The target is a bacterial pentapeptide repeat-containing protein.

Target sequence: MPSPRALTKDEVVDMVRRGESLDGADLRGTDLSGIDLAGRSLRHAKLGEALLVRANLSGTDLSGASLWHADLKYADLSGANLEDADLDFCDLEGVTLKGARIRKTTFPLRRVAMSDVMASVQTGRRLTVNEDDGDEEDPI

Starting minibinder: MSKLEEAMEEFSKEFKEKLDKAIAEAKKEGKSKREKLKIGEKVLSKFFDEKWPKLVEEIKDLGLSEEELEIIDFVLFYNAQLMIDEEVFNKN

Predicted structure:
């Protein structure tokens, strides 16, 4: 059998259905688009390169989670706990953050202005992402 | 300069010193920009965990509200993140 791999969407749904914890879960590269994880705990989850397009993550505890390069377009992060979460290189287009906790959250500052993040936290305004001019030294 | 401004400046200066040391080591090791960014972010997180409570204790006699302290925390953190970004992507 190959080495342990990231959980599939079906496995995540089964874990949620069974009331199992997703803290520390390996979800790297998993297509979780449209998933409803509202209010769930995903502390320290590994979500690098995950697809979370239009996911409902409202009220989710994502503290310490790694979302490095995740696709979060139009996800709902309202009320989420993002303390210590790593959202660098994420696509945050259309994300809402109303009431989210963003203490020590790393944002992709080359693509999203901090003023837009703060406006979304205060009002729920959807984020707009600026195009990067492609000056990265190496690909991920 | 006010007591608050001095404390914030020293906090940022101490962070910058730790950042510069970590990035210099990463450059010596041939780390990519992506790797240097991750290193800087780790330094920032560790620095805040260690030093933020000490800063709060240092300025406690100013009578700042919890909201004012949250604003200071935010300003210091994101200014530090901008320092990392500048050092990795835009600094010479």
């Amino acid at each position: 059998m190959p080495s342990p791999r990231a959980l599939t969407k079906d496995e995540v749904v089964d874990m949620v259905r069974r009331g199992e914890s997703l803290d520390g879960a390996d979800l790297r590269g998993t297509d979780l688009s449209g998933i409803d994880l509202a209010g769930r705990s995903l502390r320290h989850a590994k979500l690098g390169e995950a697809l979370l397009v239009r996911a409902n993550l409202s009220g989710t505890d994502l503290s310490g989670a790694s979302l490095w390069h995740a696709d979060l377009k139009y996800a709902d992060l309202s009320g989420a706990n993002l303390e210590d979460a790593d959202l660098d290189f994420c696509d945050l287009e259309g994300v809402t953050l109303k009431g989210a906790r963003i203490r020590k959250t790393t944002f992709p500052l080359r693509r999203v202005a901090m003023s837009d993040v703060m406006a979304s936290v205060q009002t729920g305004r959807r984020l707009t992402v600026n195009e990067d001019d492609g000056d990265e030294e190496d690909p991920i | 300069m006010s007591k608050l401004e001095e404390a914030m400046e020293e906090f940022s200066k101490e962070f910058k010193e730790k950042l510069d040391k970590a990035i210099a080591e990463a450059k010596k090791e041939g780390k990519s920009k992506r790797e240097k960014l991750k290193i800087g972010e780790k330094v920032l997180s560790k620095f805040f965990d260690e030093k933020w409570p000490k800063l709060v204790e240092e300025i406690k006699d100013l009578g700042l509200s919890e909201e004012e302290l949250e604003i200071i925390d935010f300003v210091l953190f994101y200014n530090a993140q901008l320092m990392i970004d500048e050092e990795v992507f835009n600094k010479n």

All structures and binding effects here are computed, not measured, and may be mistaken.

Round 1 makes the replacement F74M. Carrying it, the binder is predicted to bind like the starting design, which remains the incumbent, the best design so far. On the binder's third helix, F74 rests against target I102, M114 and M118. Methionine keeps only M118, so this hydrophobic patch seems to tolerate a slimmer nonpolar side chain.

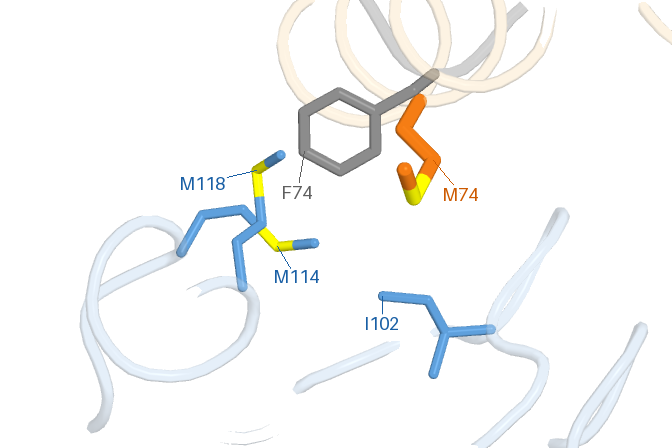
F74M beside target I102, M114 and M118, with the old side chain gray, the new one orange and target residues blue. In every panel, a dashed line is a polar contact in that particular model; the discussion ignores those that don't recur across predictions.

Round 2 combines M8I, D73E, F77W and Q81V. For binding to the target, the set is predicted to be strongly detrimental. In the incumbent, binder D73 pairs with target R103, binder F77 lies against target K104, and binder Q81 hydrogen-bonds to the backbone of target F107, while binder M8 makes no lasting contact. The variant cannot be placed reliably, so no single replacement can be blamed.

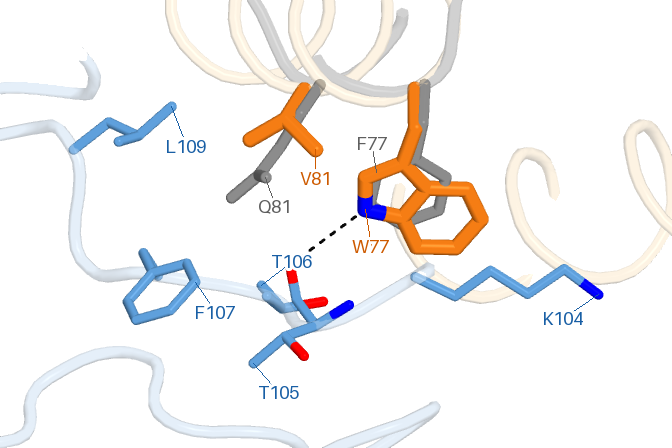
Q81V and F77W near target K104, T106, F107 and L109.

Round 3 introduces S32E and K33V. In this variant, predicted recognition of the target is intact, and the incumbent stays. Binder loop position 32 holds no stable contact either way, and V33, on the second helix, meets target P139 without evident benefit.

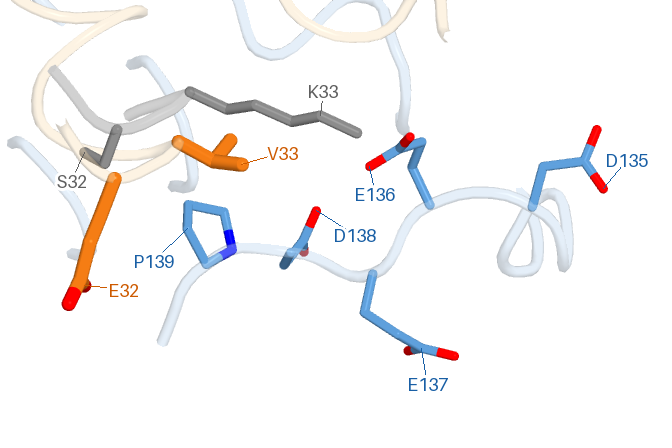
K33V and S32E near target residues D135 to P139.

Round 4 tries F77Y, Q81A and D85A. Carrying these, the binder is predicted to bind far worse than the incumbent. The alanines shorten side chains that reached target T106, F107, L109 and R110. Losing those contacts may explain the result, but the variant yields no dependable complex to confirm it.

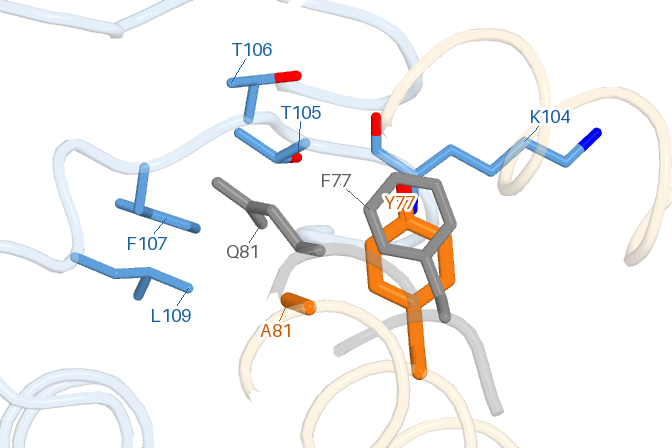
Q81A and F77Y near target K104, T106, F107 and L109.

Round 5 tests E41R on the second helix. For binding, the replacement is predicted to be beneficial, and it enters the incumbent. Glutamate put a negative charge beside target D86 and D88, whereas arginine forms salt bridges with both and touches target W68. Turning repulsion into attraction is the likely source of the gain.

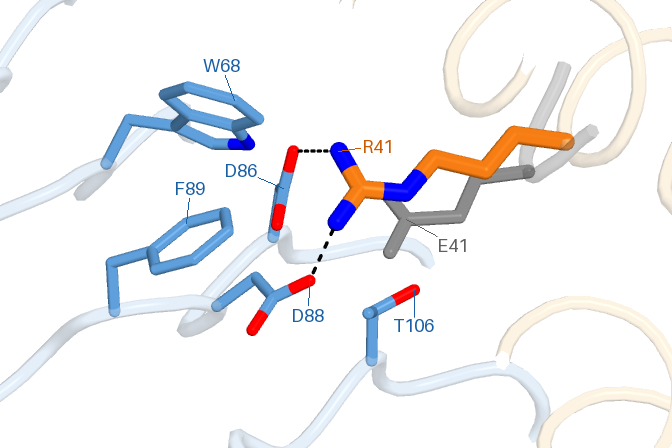
E41R with target W68, D86, D88 and T106.

Round 6 takes F77W alone. In this variant, modelled recognition is better, and the tryptophan is carried forward. Like phenylalanine, it lies against target K104, but it also hydrogen-bonds to the backbone of target T105. Its ring NH offers a donor that phenylalanine lacks, which apparently outweighs the loss of binder Q81's bond to the target backbone.

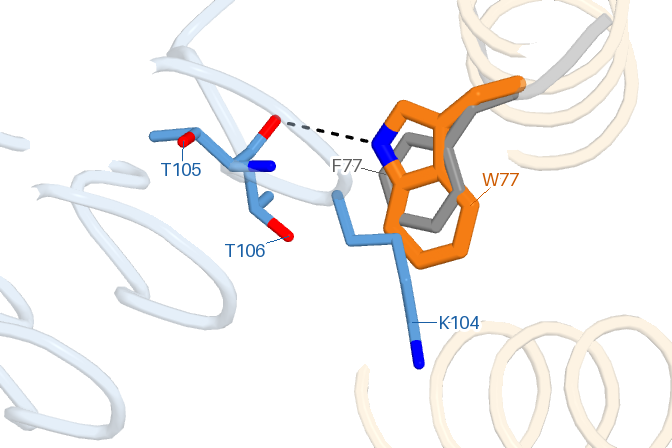
F77W with target K104, T105 and T106.

Round 7 brings L37M, R41F and F74R. Carrying them, the binder is expected to bind far worse than the incumbent. Binder L37 touched target F89, binder R41 paired with target D88, and binder F74 covered the hydrophobic patch. No reliable arrangement emerges, though removing a salt bridge and putting a charge on a nonpolar surface are both plausible costs.

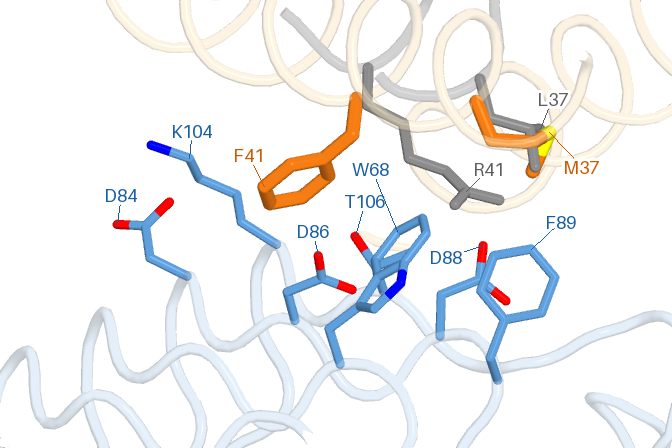
R41F and L37M near target W68, D86, D88 and F89.

Round 8 groups R34Y, D73T and Q81V. For predicted binding, the trio is strongly detrimental. Tyrosine preserves arginine's contact with target W68, and valine settles against target T106 and L109, which glutamine only grazed. Threonine, however, hardly reaches target R103. That lost salt bridge is a reasonable suspect, although the round does not isolate it.

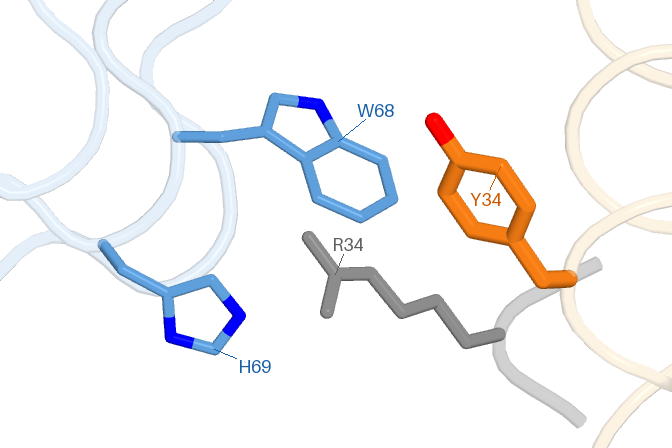
R34Y beside target W68 and H69.

Round 9 tests Q81K. In this variant, computed recognition is unchanged, and the replacement is not kept. The lysine forms a salt bridge with target D88 while binder R41 loses its own, which suggests that one interaction merely substitutes for another.

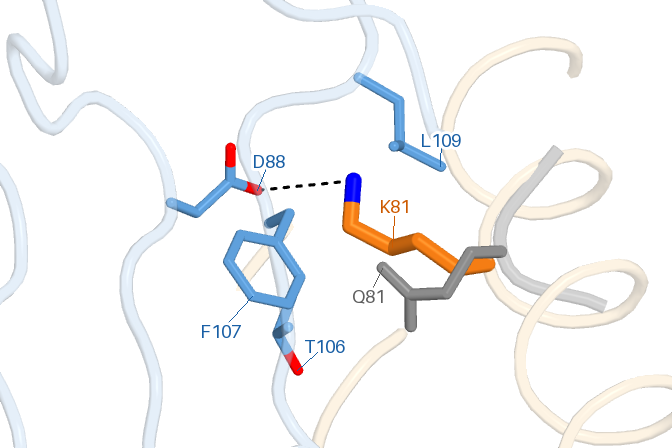
Q81K with target D88, T106, F107 and L109.

Round 10 makes D85G on the third helix. Carrying it, the binder is predicted to bind far worse than the incumbent. The aspartate's salt bridge with target R110 disappears, and the binder shifts on the target. Glycine also tends to destabilize helices, so the cost may extend beyond the missing charge.

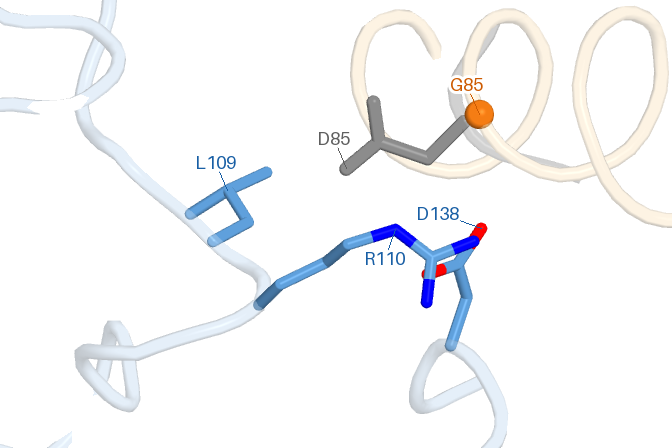
D85G near target L109, R110 and D138.

Round 11 tries Y78D on the same helix. For modelled binding, it is strongly detrimental. Tyrosine lay against target L109 and M114, and aspartate retains only M114. A short, charged side chain probably covers this greasy surface poorly and pays a price for shedding water.

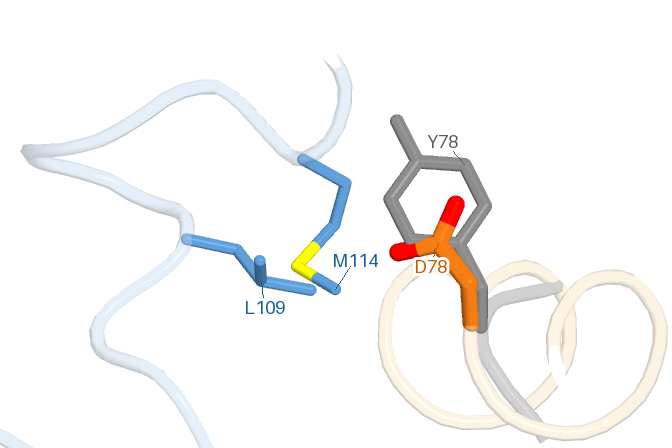
Y78D beside target L109 and M114.

Round 12 places K38H on the second helix. In this variant, predicted recognition is about the same, so the incumbent stands. Histidine reaches target W68 where lysine had no persistent partner, but the added contact brings no clear advantage.

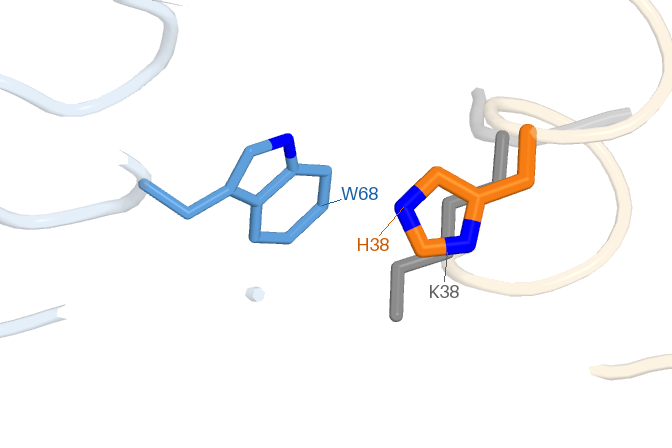
K38H beside target W68.

Round 13 pairs D73E with F74I. Carrying both, the binder is predicted to bind better and becomes the incumbent. Glutamate maintains the salt bridge with target R103, while isoleucine keeps target I102 but gives up M114 and M118. The binder also shifts position. These contacts do not explain the gain, and neither replacement can claim it alone.

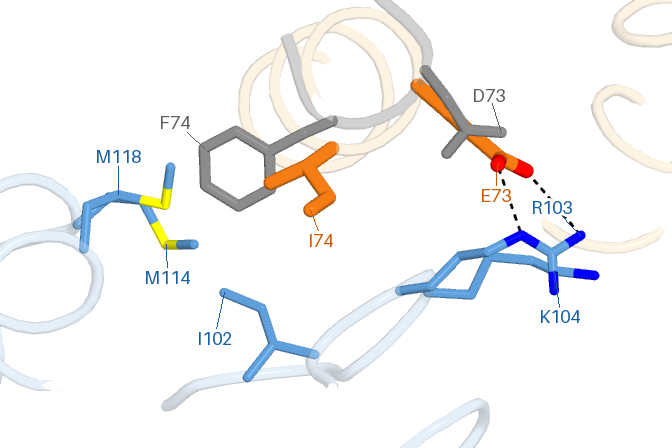
F74I and D73E with target I102, R103, M114 and M118.

Round 14 combines L55I, I74F and Y78W. For binding, the combination is predicted to be beneficial, and all three are kept. The restored phenylalanine touches target I102, F107, M114 and M118. Tryptophan retains tyrosine's partners, target L109 and M114, and adds F107, V112, A113 and V117. Binder position 55 has no regular target contact, so broader hydrophobic coverage by the two rings is the likeliest explanation.

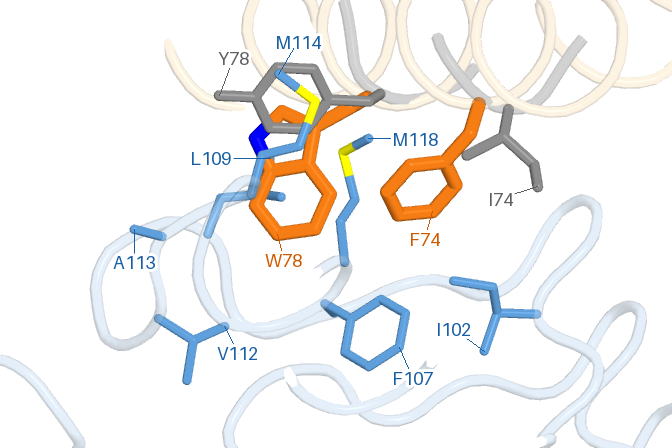
Y78W and I74F with target I102, F107, L109, V112, M114 and M118.

Round 15 introduces L37I, R41Y, F74L and F89G. In this variant, modelled recognition is far poorer. Tyrosine offers a hydrogen bond to target D88 in place of arginine's salt bridges with D86 and D88, and leucine at 74 loses target F107. Binder positions 37 and 89 also let go of target F89 and R110, respectively. Any of these losses could contribute.

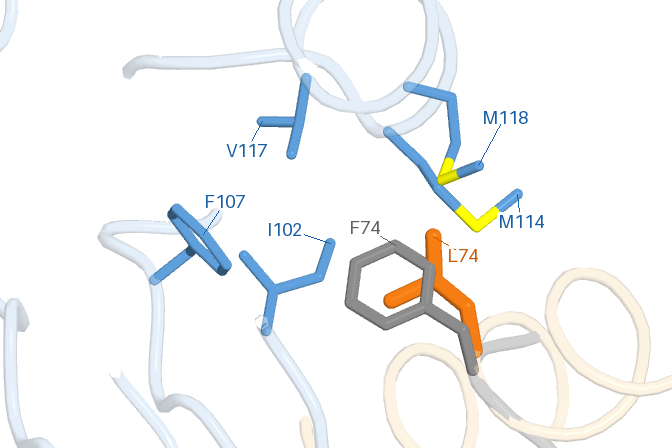
F74L with target I102, F107, M114 and M118.

Round 16 tests E10K on the first helix. Carrying it, the binder is expected to bind like the incumbent, which is retained. Neither side chain engages the target consistently, which probably explains why reversing the charge matters so little.

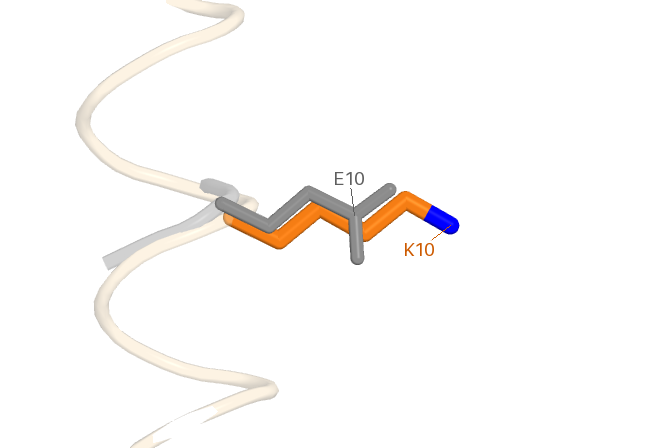
E10K, with no target residue close enough to be drawn.

Round 17 makes another charge reversal, E73K. For predicted binding, it is detrimental. The salt bridge with target R103 gives way to two positive charges close together. Binder D49 picks up a bridge to that arginine, but apparently does not make up the difference.

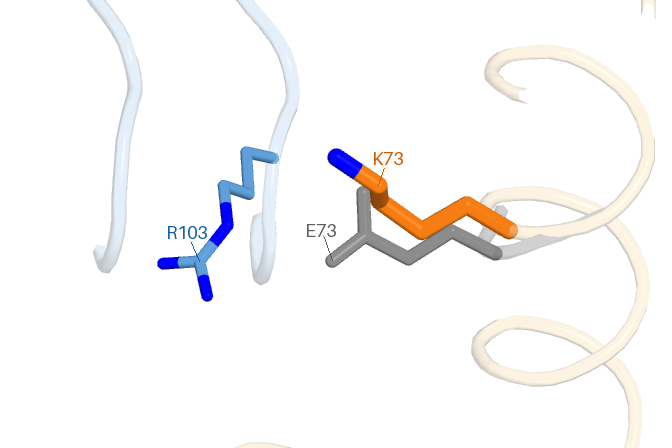
E73K beside target R103.

Round 18 joins F48L, V75T, Q81V and L82K. In this variant, predicted recognition is better, and all four enter the incumbent. Leucine at 48, on the second helix, gains contact with target K104. Position 75 stays against target M114, and positions 81 and 82 against target L109, although valine forfeits a hydrogen bond to target T106. Elsewhere, binder D49 bridges to target R103, and binder W77 settles onto target T105. A closer fit along this target loop may account for the gain. Q81V also appeared in two sets that fared badly, a reminder that a group's outcome is no verdict on each member.

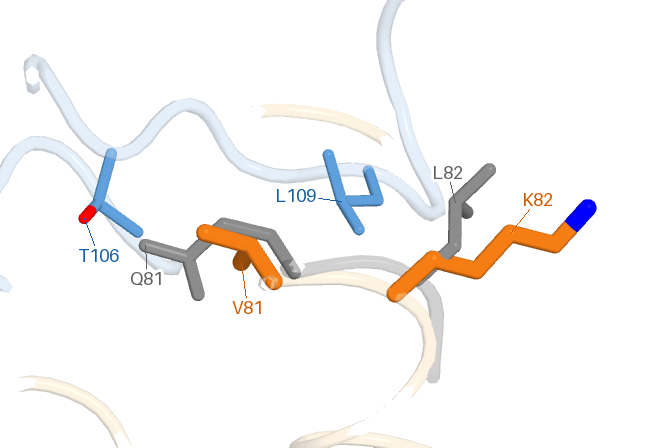
Q81V and L82K beside target T106 and L109.

Round 19 tries R34K on the second helix. Carrying it, the binder is predicted to bind like the incumbent, and arginine stays. Both long, positively charged side chains lie against target W68 and I140, and they seem interchangeable here.

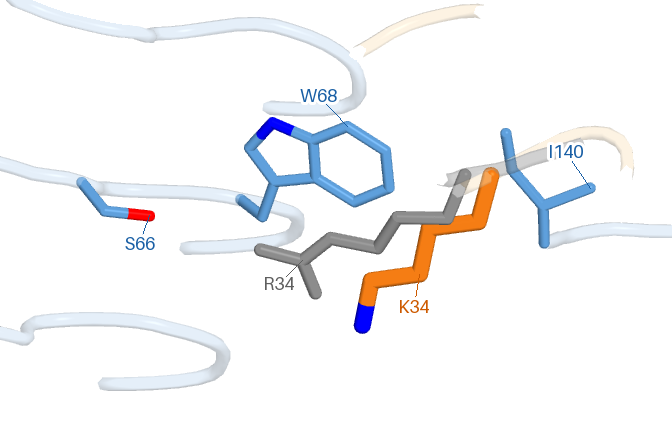
R34K with target S66, W68 and I140.

The best design overall is the incumbent from round 18, which is predicted to bind far better than the start and has a confidently modelled interface. It carries E41R, F48L, L55I, D73E, V75T, F77W, Y78W, Q81V and L82K.

Final minibinder: MSKLEEAMEEFSKEFKEKLDKAIAEAKKEGKSKREKLKIGRKVLSKFLDEKWPKIVEEIKDLGLSEEELEIIEFTLWWNAVKMIDEEVFNKN

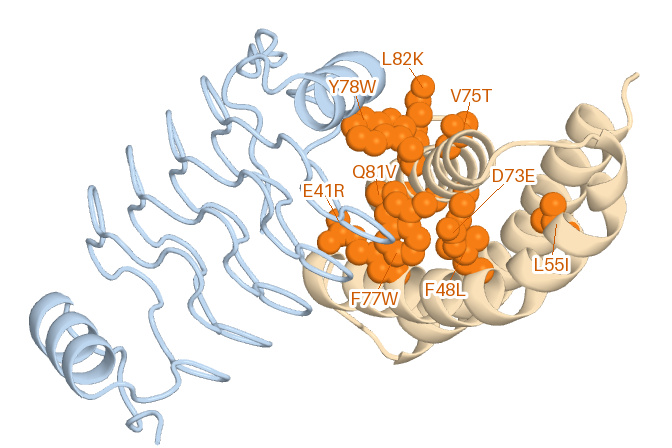
The whole final complex, with the target pale blue, the binder pale orange and the side chains that differ from the start as orange spheres.

Against this target, the predictions favor matched charges and broad aromatic contact, delivered by the binder's second and third helices. Arginine at binder position 41 suits target D86 and D88, while acidic residues at 73 and 49 complement target R103 and K104. Tryptophan at 77 both lies against target K104 and bonds to the backbone of T105. The target's hydrophobic surface, including I102, F107, L109, M114 and M118, is covered most fully by tryptophan at 78 with phenylalanine at 74, though 74 accepts some other nonpolar side chains. Binder position 81, beside target L109, is more permissive, accommodating glutamine, lysine or, in suitable company, valine.

The predictions disfavor an acid at binder position 41 or 78, lysine at 73 and glycine at 85. Less certainly, since they were tried only in combinations, aromatic residues at 41 and arginine at 74 are also best avoided.